# Design review: a nanobody against a DUF4158 domain-containing protein

The target is a DUF4158 domain-containing protein from Actinomycetes.

Target sequence: MARTPLDLDELVEHWTLLKDEQGLVSGKRGATRLGFAVVLKFYTQYGRCPRNRAELPGEAVEFVARQVQVPASELDLYDWTGRTVEYLRA

Starting nanobody, numbered sequentially along the chain: QVQLVESGGGLVQAGGSLRLSCAASESISSFNAIGWFRQAPGPEREFVATIFLDDGSTYYRNSVKGRFTISRDNAKNTVYLQMNNMKPEDTAVYYCAASGSSFAFRESNFDYWGQGTQVTVSS

Folding the sequences together gives this model.
């Protein structure tokens, strides 16, 4: 079953880091910065963290990558078992 | 200190074209992004288009993609919005805005704003 591509209106609405969220990534770099940001925005939409990379739409990853100024390919290095889940529960 | 001045607005018939200009009081290369927003009677200003000034990447709201083109001229410190095949729903006050951040998609993430230029599309 084909996934409907996200258009920019949806990306702006759901995948733009808000000002308070921008502070949460300010001290992070590389894969951690990008991975945290995409998981955060996924969490704000679905109320849970993604289980794996495949749940993240490519268009959303690219959009977030632009904002945090980390190449989208860095997401391949992100540790999906990590601290973002613990932070988001707080 | 930073001033943005829009020009080029006016009345156009449906299907017509206008080009808006946003002249900056300093080098546009000093910003991360410049964008266009519009405000019709009623709801809030809506995102129209953004250009990132490091690599020239462009982003467009869905309803204008393919009809509007954002571009820049660094020598003139000016960003343009070329609006083709205009529709009555494009009627709005258009605002130019500049951001010192890379989160340049929401109104609240832009630091500097022009005064706006009226665009009216008659059917």
């Amino acid at each position: 079953m084909a996934r409907t591509p996200l258009d920019l209106d949806e990306l702006v609405e759901h995948w733009t880091l808000l000002k308070d969220e921008q502070g949460l990534v300010s001290g992070k770099r590389g894969a951690t910065r990008l991975g945290f940001a995409v998981v955060l925005k996924f969490y704000t939409q679905y109320g849970r963290c993604p289980r794996n990379r495949a749940e993240l739409p490519g268009e959303a990853v690219e959009f977030v990558a632009r904002q945090v100024q980390v190449p989208a390919s860095e997401l391949d290095l992100y540790d999906w078992t990590g601290r973002t889940v613990e932070y988001l529960r707080a | 200190q930073v001033q943005l001045v829009e020009s080029g607005g006016g009345l156009v018939q449906a299907g017509g074209s206008l080009r808006l200009s946003c002249a900056a009081s300093e080098s546009i290369s000093s910003f991360n992004a410049i964008g266009w927003f519009r405000q019709a009677p009623g709801p809030e200003r809506e995102f129209v288009a953004t250009i990132f000034l490091d690599d020239g990447s462009t982003y467009y709201r869905n309803s204008v993609k393919g009809r509007f083109t954002i571009s820049r001229d660094n020598a003139k410190n000016t960003v343009y919005l070329q609006m083709n095949n205009m529709k009555p729903e494009d009627t709005a006050v258009y605002y130019c805005a500049a951001s010192g951040s890379s989160f340049a998609f929401r109104e609240s993430n832009f630091d500097y704003w022009g005064q706006g230029t009226q665009v009216t599309v008659s059917s």

All structures and changes in binding described here are computed, not measured.

## 1. F103Y and R106F

Both mutations lie in the binder's CDR3. F103 rests against target L17, Q22 and Q67, while R106 hydrogen-bonds to the backbone of target V12 and E13 and lies against T16. This variant is predicted to bind far less tightly than the baseline, the starting nanobody. It has no reliable placement on the target. Phenylalanine cannot donate arginine's hydrogen bonds, though the added hydroxyl at 103 could also be responsible.

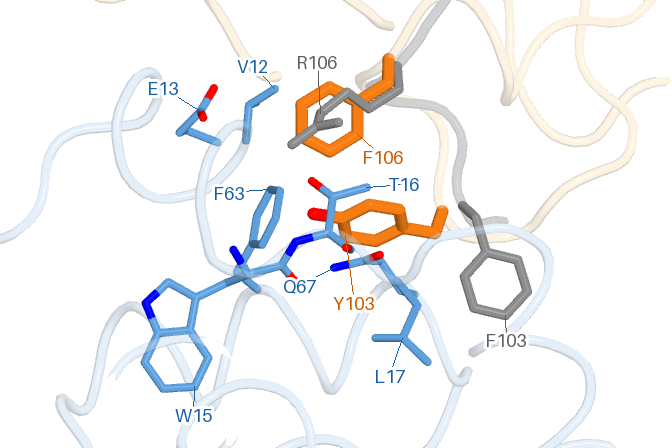
F103Y and R106F overlaid on the baseline pose near target V12, E13, L17 and Q67, with old side chains gray, new ones orange and target residues blue. Dashes in these pictures mark polar contacts in a single prediction; the text follows the consensus of the predictions, so the two can differ.

## 2. S102D, F103S and F105G

In CDR3, S102 hydrogen-bonds to the backbone of target Q67 and contacts Q69. Binder F103 covers target L17, Q22 and Q67, and binder F105 covers target V12, F63 and Q67. We'd expect binding to be much weaker than the baseline's. The modelled complex is uncertain, plausibly because removing both rings strips away much of the loop's nonpolar surface.

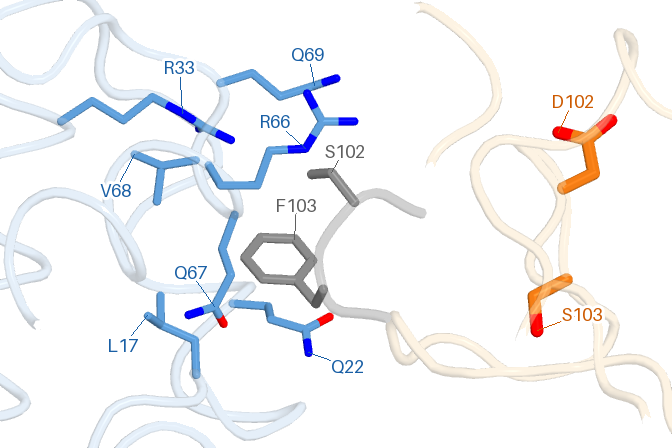
F103S and S102D overlaid on the baseline pose beside target L17, Q22, Q67 and Q69.

## 3. F52Y, D55E and S102A

In CDR2, F52 lies against target R66 and D55 forms a salt bridge with it. Binder S102 bonds to the target's Q67 backbone. Against the target, this form is predicted to perform far worse than the baseline. No dependable pose emerges. The mutations look mild, but alanine loses a hydrogen-bonding hydroxyl, and the longer side chains may fit poorly around R66.

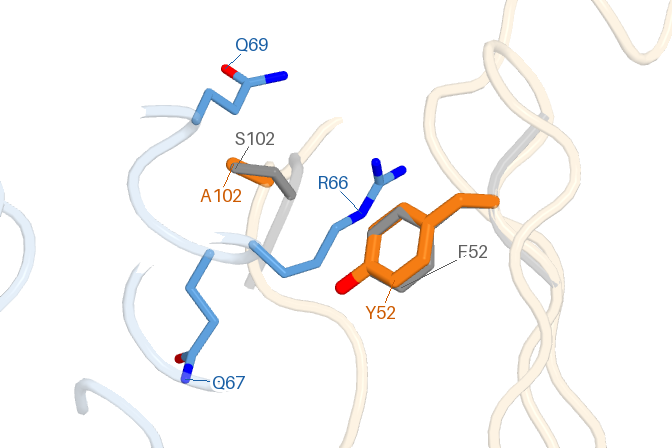
S102A and F52Y overlaid on the baseline pose near target R66, Q67 and Q69.

## 4. N32Q, Y59E and R106D

N32 in CDR1 only grazes target Q69, Y59 in CDR2 sits against target L8 and R66, and R106 in CDR3 bonds to the target backbone at V12 and E13. The modelled complex is much weaker than the baseline's, and its geometry is unresolved. Aspartate at 106 may be repelled by target E13, and glutamate at 59 offers target L8 little nonpolar surface.

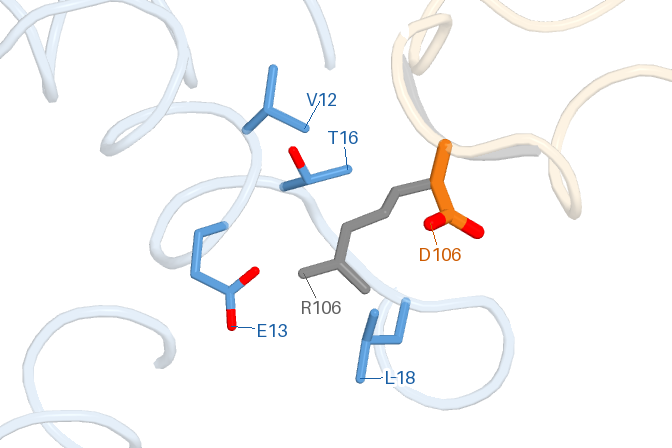
R106D overlaid on the baseline pose among target V12, E13, T16 and L18.

## 5. S108E

S108 in CDR3 reaches target K19 through a backbone hydrogen bond. With S108E in place, predicted binding rises, and this variant becomes the baseline.

The glutamate itself only brushes target L18 and K19. The clearer change is at binder R106, which gives up its bond to the target's V12 backbone but gains a salt bridge with E13 and contact with L18. The benefit may therefore be indirect, arising from how the loop sits.

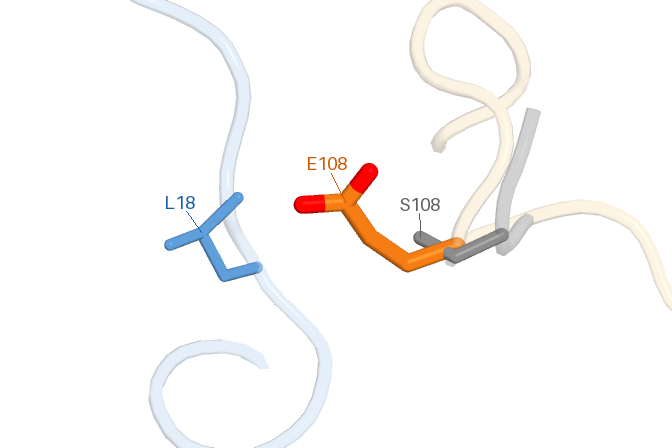
S108E beside target L18.

## 6. F52K, S102I and F103I

Binder F52 contacts target R66, binder S102 bonds to the target's Q67 backbone, and binder F103 lies on target L17, Q22 and Q67. The variant is predicted to bind far less tightly than the baseline, with no trustworthy binding mode. Lysine brings a positive charge toward R66, and the branched isoleucines replace neither serine's hydroxyl nor phenylalanine's flat face. Any of these could explain the loss.

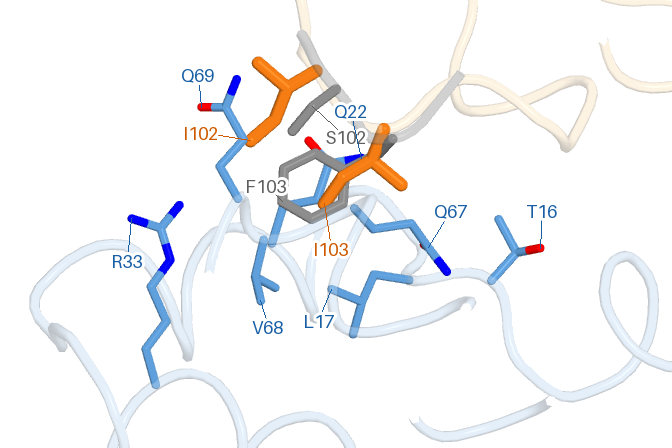
F103I and S102I near target L17, Q22, Q67 and Q69.

## 7. F52E, Y59R and F103E

These mutations replace aromatic binder residues: F52 against target R66, Y59 against target L8, and F103 against target L17, Q22 and Q67. We'd expect much weaker binding than the baseline's. The nanobody cannot be placed with confidence. Charged groups are costly to bury, and any attraction between binder E52 and target R66 seems insufficient to offset the lost rings.

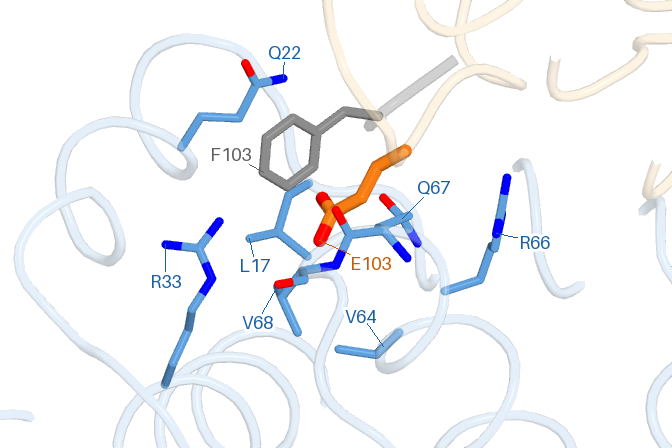
F103E overlaid on the baseline pose near target L17, Q22, R33 and Q67.

## 8. F52Y and E108I

Binder F52 leans on target R66, and binder E108 makes only glancing contact with target L18 and K19. This form is predicted to perform far worse than the baseline, and its pose is unreliable. F52Y also appears in variant 3, which casts suspicion on the extra hydroxyl. However, E108I removes the glutamate that helped in variant 5, so the cause stays open.

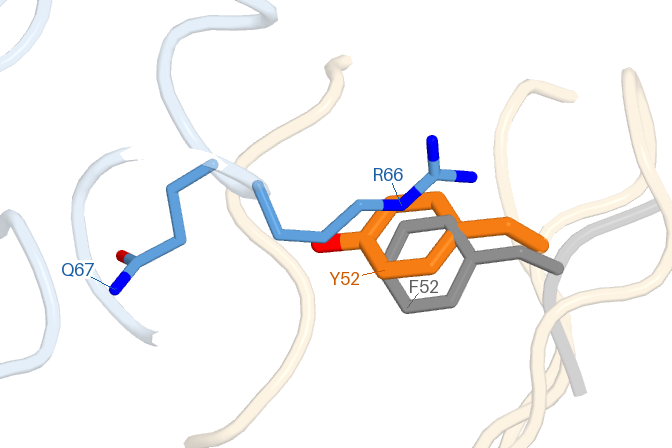
F52Y beside target R66 and Q67.

## 9. F105W and E107R

In CDR3, F105 sits against target V12, F63 and Q67, while E107 has no lasting contact with the target. The complex is predicted to be tighter than the baseline's, and both mutations are carried forward.

W105 keeps the old contacts and also reaches target L8. Binder Y59 gains a hydrogen bond to target R66, and binder R106 settles against target V12. The larger ring may fill the nonpolar patch better. R107 makes no persistent contact, but its charge could complement the target's acidic D9 and E13 from a distance. Neither mutation can be credited alone.

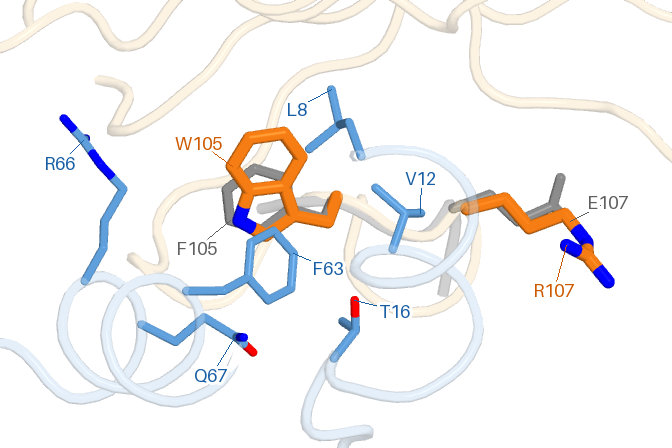
F105W and E107R, with target L8, V12, F63 and Q67.

## 10. N32K, L53M and W105F

N32 in CDR1 and L53 in CDR2 have no stable target contacts in the baseline, whereas binder W105 touches target L8, V12, F63 and Q67. With these mutations in place, predicted binding rises, and the variant becomes the baseline.

Binder K32 just reaches target Q69, and M53 makes no lasting contact. F105 lets go of target L8 but keeps the rest. Framework R61 regains a salt bridge with target D9, while binder Y59 loses its hydrogen bond to target R66 and binder E108 leaves target L18. These shifts do not clearly explain the gain, but tryptophan at 105 appears dispensable.

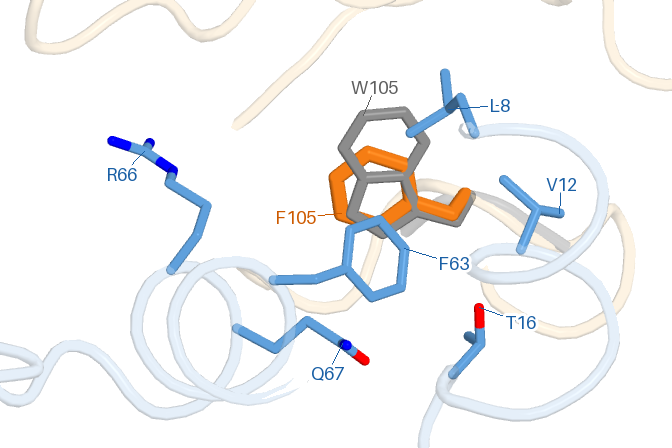
W105F among target L8, V12, F63 and Q67.

## 11. F103W and F105W

Binder F103 meets target L17 and Q22, binder F105 meets target V12 and F63, and both touch target Q67. The variant is predicted to bind far less tightly than the baseline, without a credible pose. Since variant 9 accommodates W105, the likelier problem is excess bulk at 103, or crowding when both rings grow together.

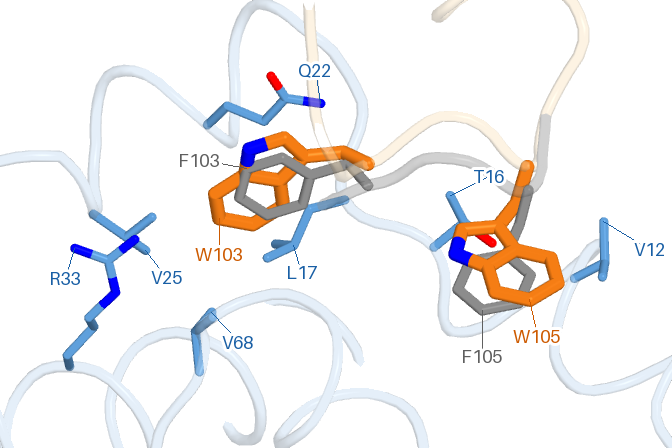
F103W and F105W near target V12, L17, Q22 and R33.

## 12. N109Y

N109 in CDR3 hydrogen-bonds to target Q22 and to the backbone of target L17. For N109Y, we'd expect binding to be much weaker than the baseline's. This single mutation is enough to leave the complex poorly defined. Asparagine's compact amide can both donate and accept hydrogen bonds, and a bulky tyrosine probably cannot reproduce that arrangement in the same space.

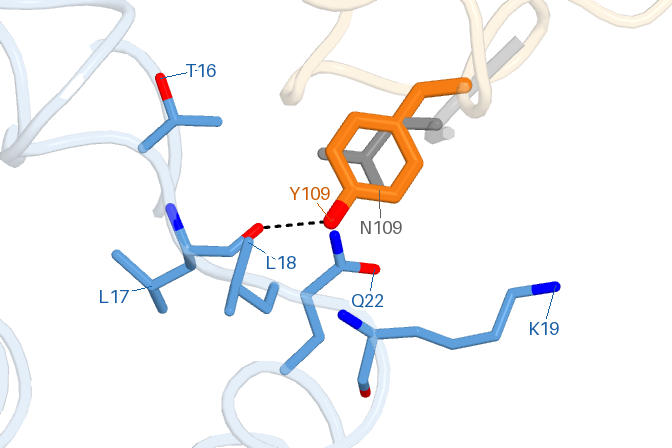
N109Y beside target L17, K19 and Q22.

## 13. D54W, R106W and N109E

D54 in CDR2 forms a salt bridge with target R66. Binder R106 pairs with target E13, bonds to its backbone and lies along V12, T16 and L18, while binder N109 bonds to target L17 and Q22. This form is predicted to perform far worse than the baseline and has no convincing placement. The tryptophans remove charge pairs and glutamate lacks asparagine's donor group, so several causes are plausible.

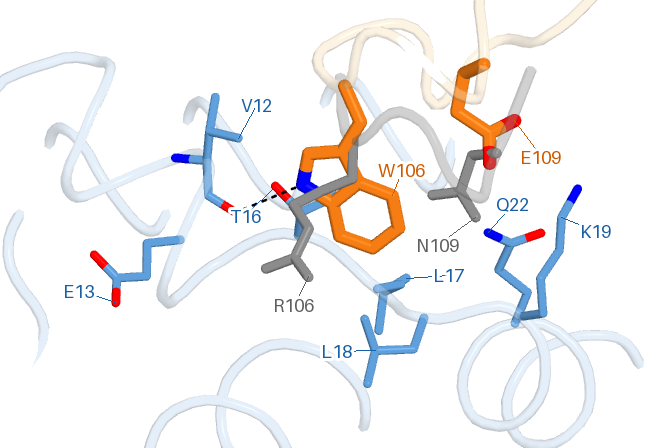
R106W and N109E near target E13, T16, L17 and Q22.

## 14. D54T and R106L

Binder D54 and R106 form salt bridges with target R66 and E13, respectively. The modelled complex is much weaker than the baseline's.

T54 hardly reaches R66, and L106 retains only the contact with target T16. Binder Y59 gains a hydrogen bond to target R66, but framework F47 loses target V12, binder N109 loses the target's L17 backbone, and binder D111 loses its salt bridge with target K19. Removing the charge pairs seems to loosen the wider interface.

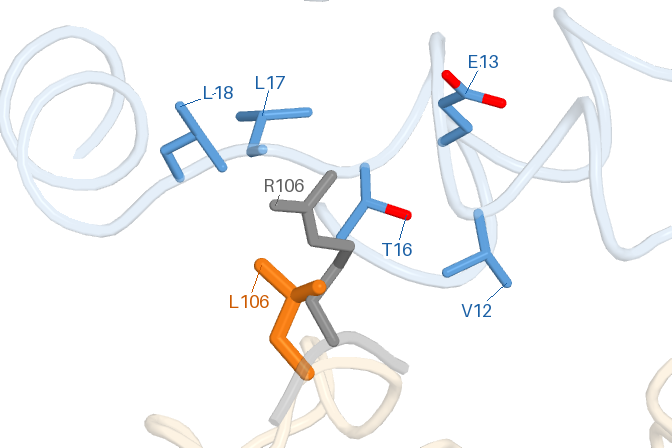
R106L among target V12, E13, T16 and L18.

## 15. E108S

Binder E108 only skims target K19, and this mutation restores the starting serine. With E108S in place, predicted binding falls sharply below the baseline's.

Serine touches K19 just as lightly. Binder R106 recovers its hydrogen bond to the target's V12 backbone, but both R106 and binder F47 stop packing against V12. Together with variant 5, this suggests that glutamate helps position the loop, although its own contacts do not explain so large an effect.

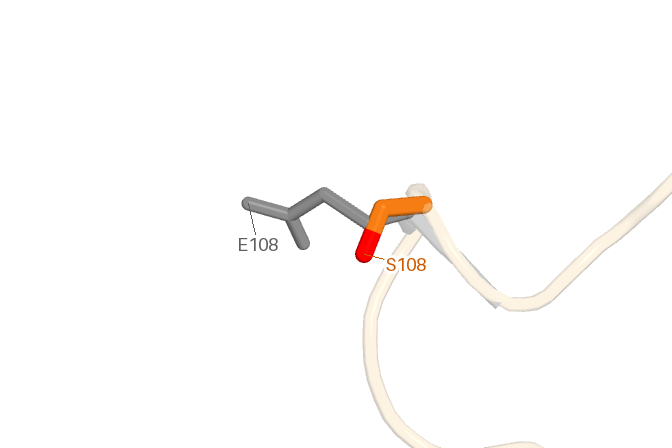
E108S, with no target residue close enough to be drawn.

## 16. Y59E and S102A

Binder Y59 rests on target L8 and R66, and binder S102 bonds to the target's Q67 backbone and contacts Q69. The variant is predicted to bind far less tightly than the baseline, and its orientation is uncertain. Both mutations occur in earlier weakened variants, but never alone. The lost ring, the lost serine hydroxyl or both could matter.

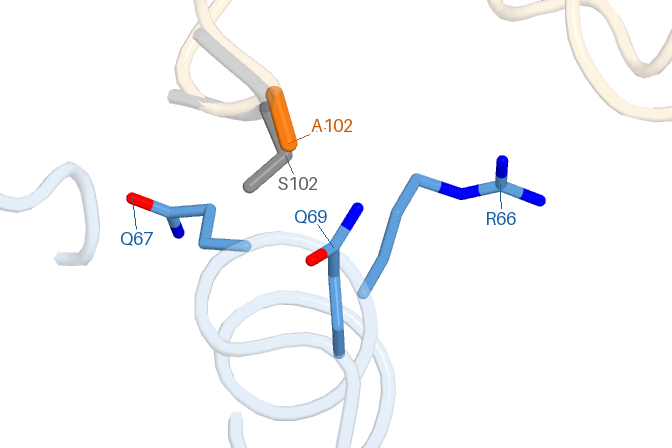
S102A near target R66, Q67 and Q69.

## 17. R106Y

Binder R106 lies along target V12, T16 and L18 and engages target E13 through both a salt bridge and a backbone hydrogen bond. For R106Y, we'd expect much weaker binding than the baseline's.

Tyrosine preserves the packing and bonds to the target backbone at V12 and E13, and binder E108 gains a backbone hydrogen bond to target K19. Yet the E13 salt bridge disappears, as do the links from binder F47, N109 and D111 to target V12, L17 and K19, respectively. Packing and hydrogen bonds are apparently no substitute for arginine's charge and flexible reach.

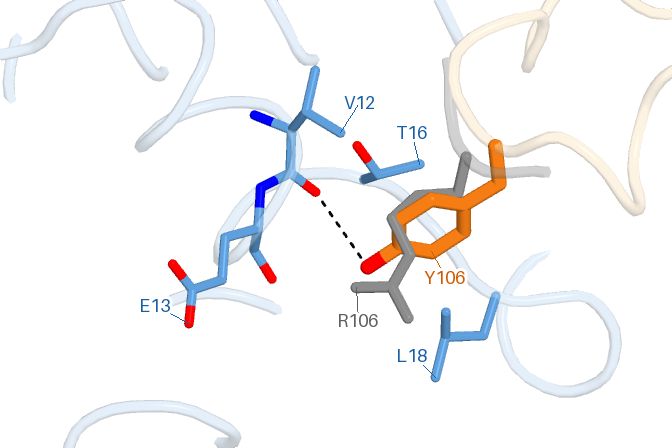
R106Y among target V12, E13, T16 and L18.

## 18. D54Y and R106Q

Binder D54 pairs with target R66, and binder R106 with target E13. This form is predicted to perform far worse than the baseline, with no well-defined complex. Both replacements can hydrogen-bond, but neither is charged. As in variants 13 and 14, losing the salt bridges is a likely cause, though their separate contributions are unknown.

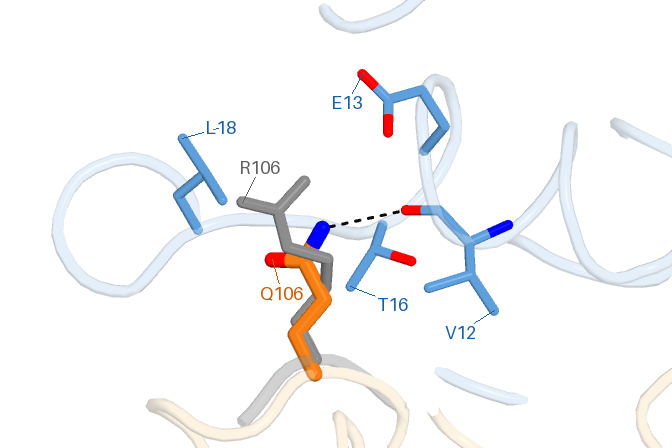
R106Q near target V12, E13, T16 and L18.

## 19. F52T and D111E

Binder F52 lies against target R66, and D111 in CDR3 forms a salt bridge with target K19. The complex is predicted to be much weaker than the baseline's, and its pose is doubtful. Threonine offers R66 no aromatic face, while glutamate keeps the charge at 111 but may carry it too far. Either could be responsible.

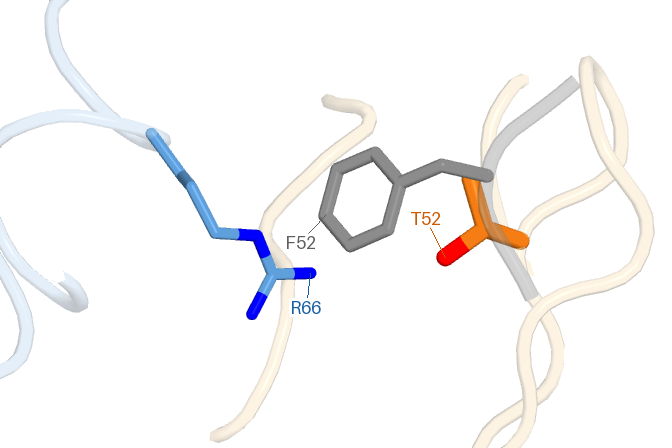
F52T beside target R66.

## The best design and what the target wants

Variant 10 is the best overall. It carries N32K, L53M, E107R and S108E, has a confidently modelled interface, and is predicted to bind far more tightly than the starting nanobody.

Final sequence: QVQLVESGGGLVQAGGSLRLSCAASESISSFKAIGWFRQAPGPEREFVATIFMDDGSTYYRNSVKGRFTISRDNAKNTVYLQMNNMKPEDTAVYYCAASGSSFAFRRENFDYWGQGTQVTVSS

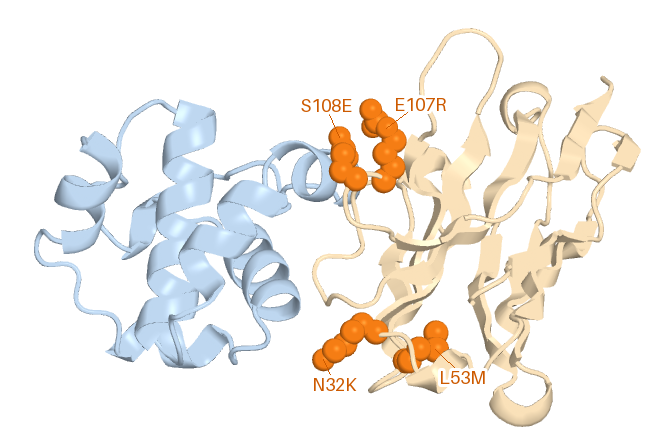
The final complex, with the target pale blue, the binder pale orange and side chains that differ from the start as orange spheres.

The predictions favor keeping the central contacts and varying their surroundings, since every retained mutation lies where direct contact is light or absent. Of these, only glutamate at 108 is shown to help on its own.

In CDR3, they favor arginine at 106 facing target E13 and a compact amide at 109 for target Q22 and the L17 backbone. Tyrosine alone at either position greatly weakens predicted binding. Phenylalanine at 103 covers target L17, Q22 and Q67, while phenylalanine or tryptophan at 105 suits target V12 and F63. Binder S102 supplies a small donor for the target's Q67 backbone, and binder D111 an acid for target K19.

In CDR2, the favored arrangement surrounds target R66 with aromatic F52 and Y59 and acidic D54 and D55. Framework F47 covers target L8 and V12, and framework R61 and N62 engage target D9 and D7. The framework is never mutated, and positions 52, 54, 55, 59, 102, 103 and 111 change only in combinations, so their individual requirements remain tentative.

Overall, the predictions argue against removing the salt bridges to target E13 and R66, trading contact rings for small or charged side chains, adding bulk at binder 103 or 109, and giving up binder E108 because it looks peripheral.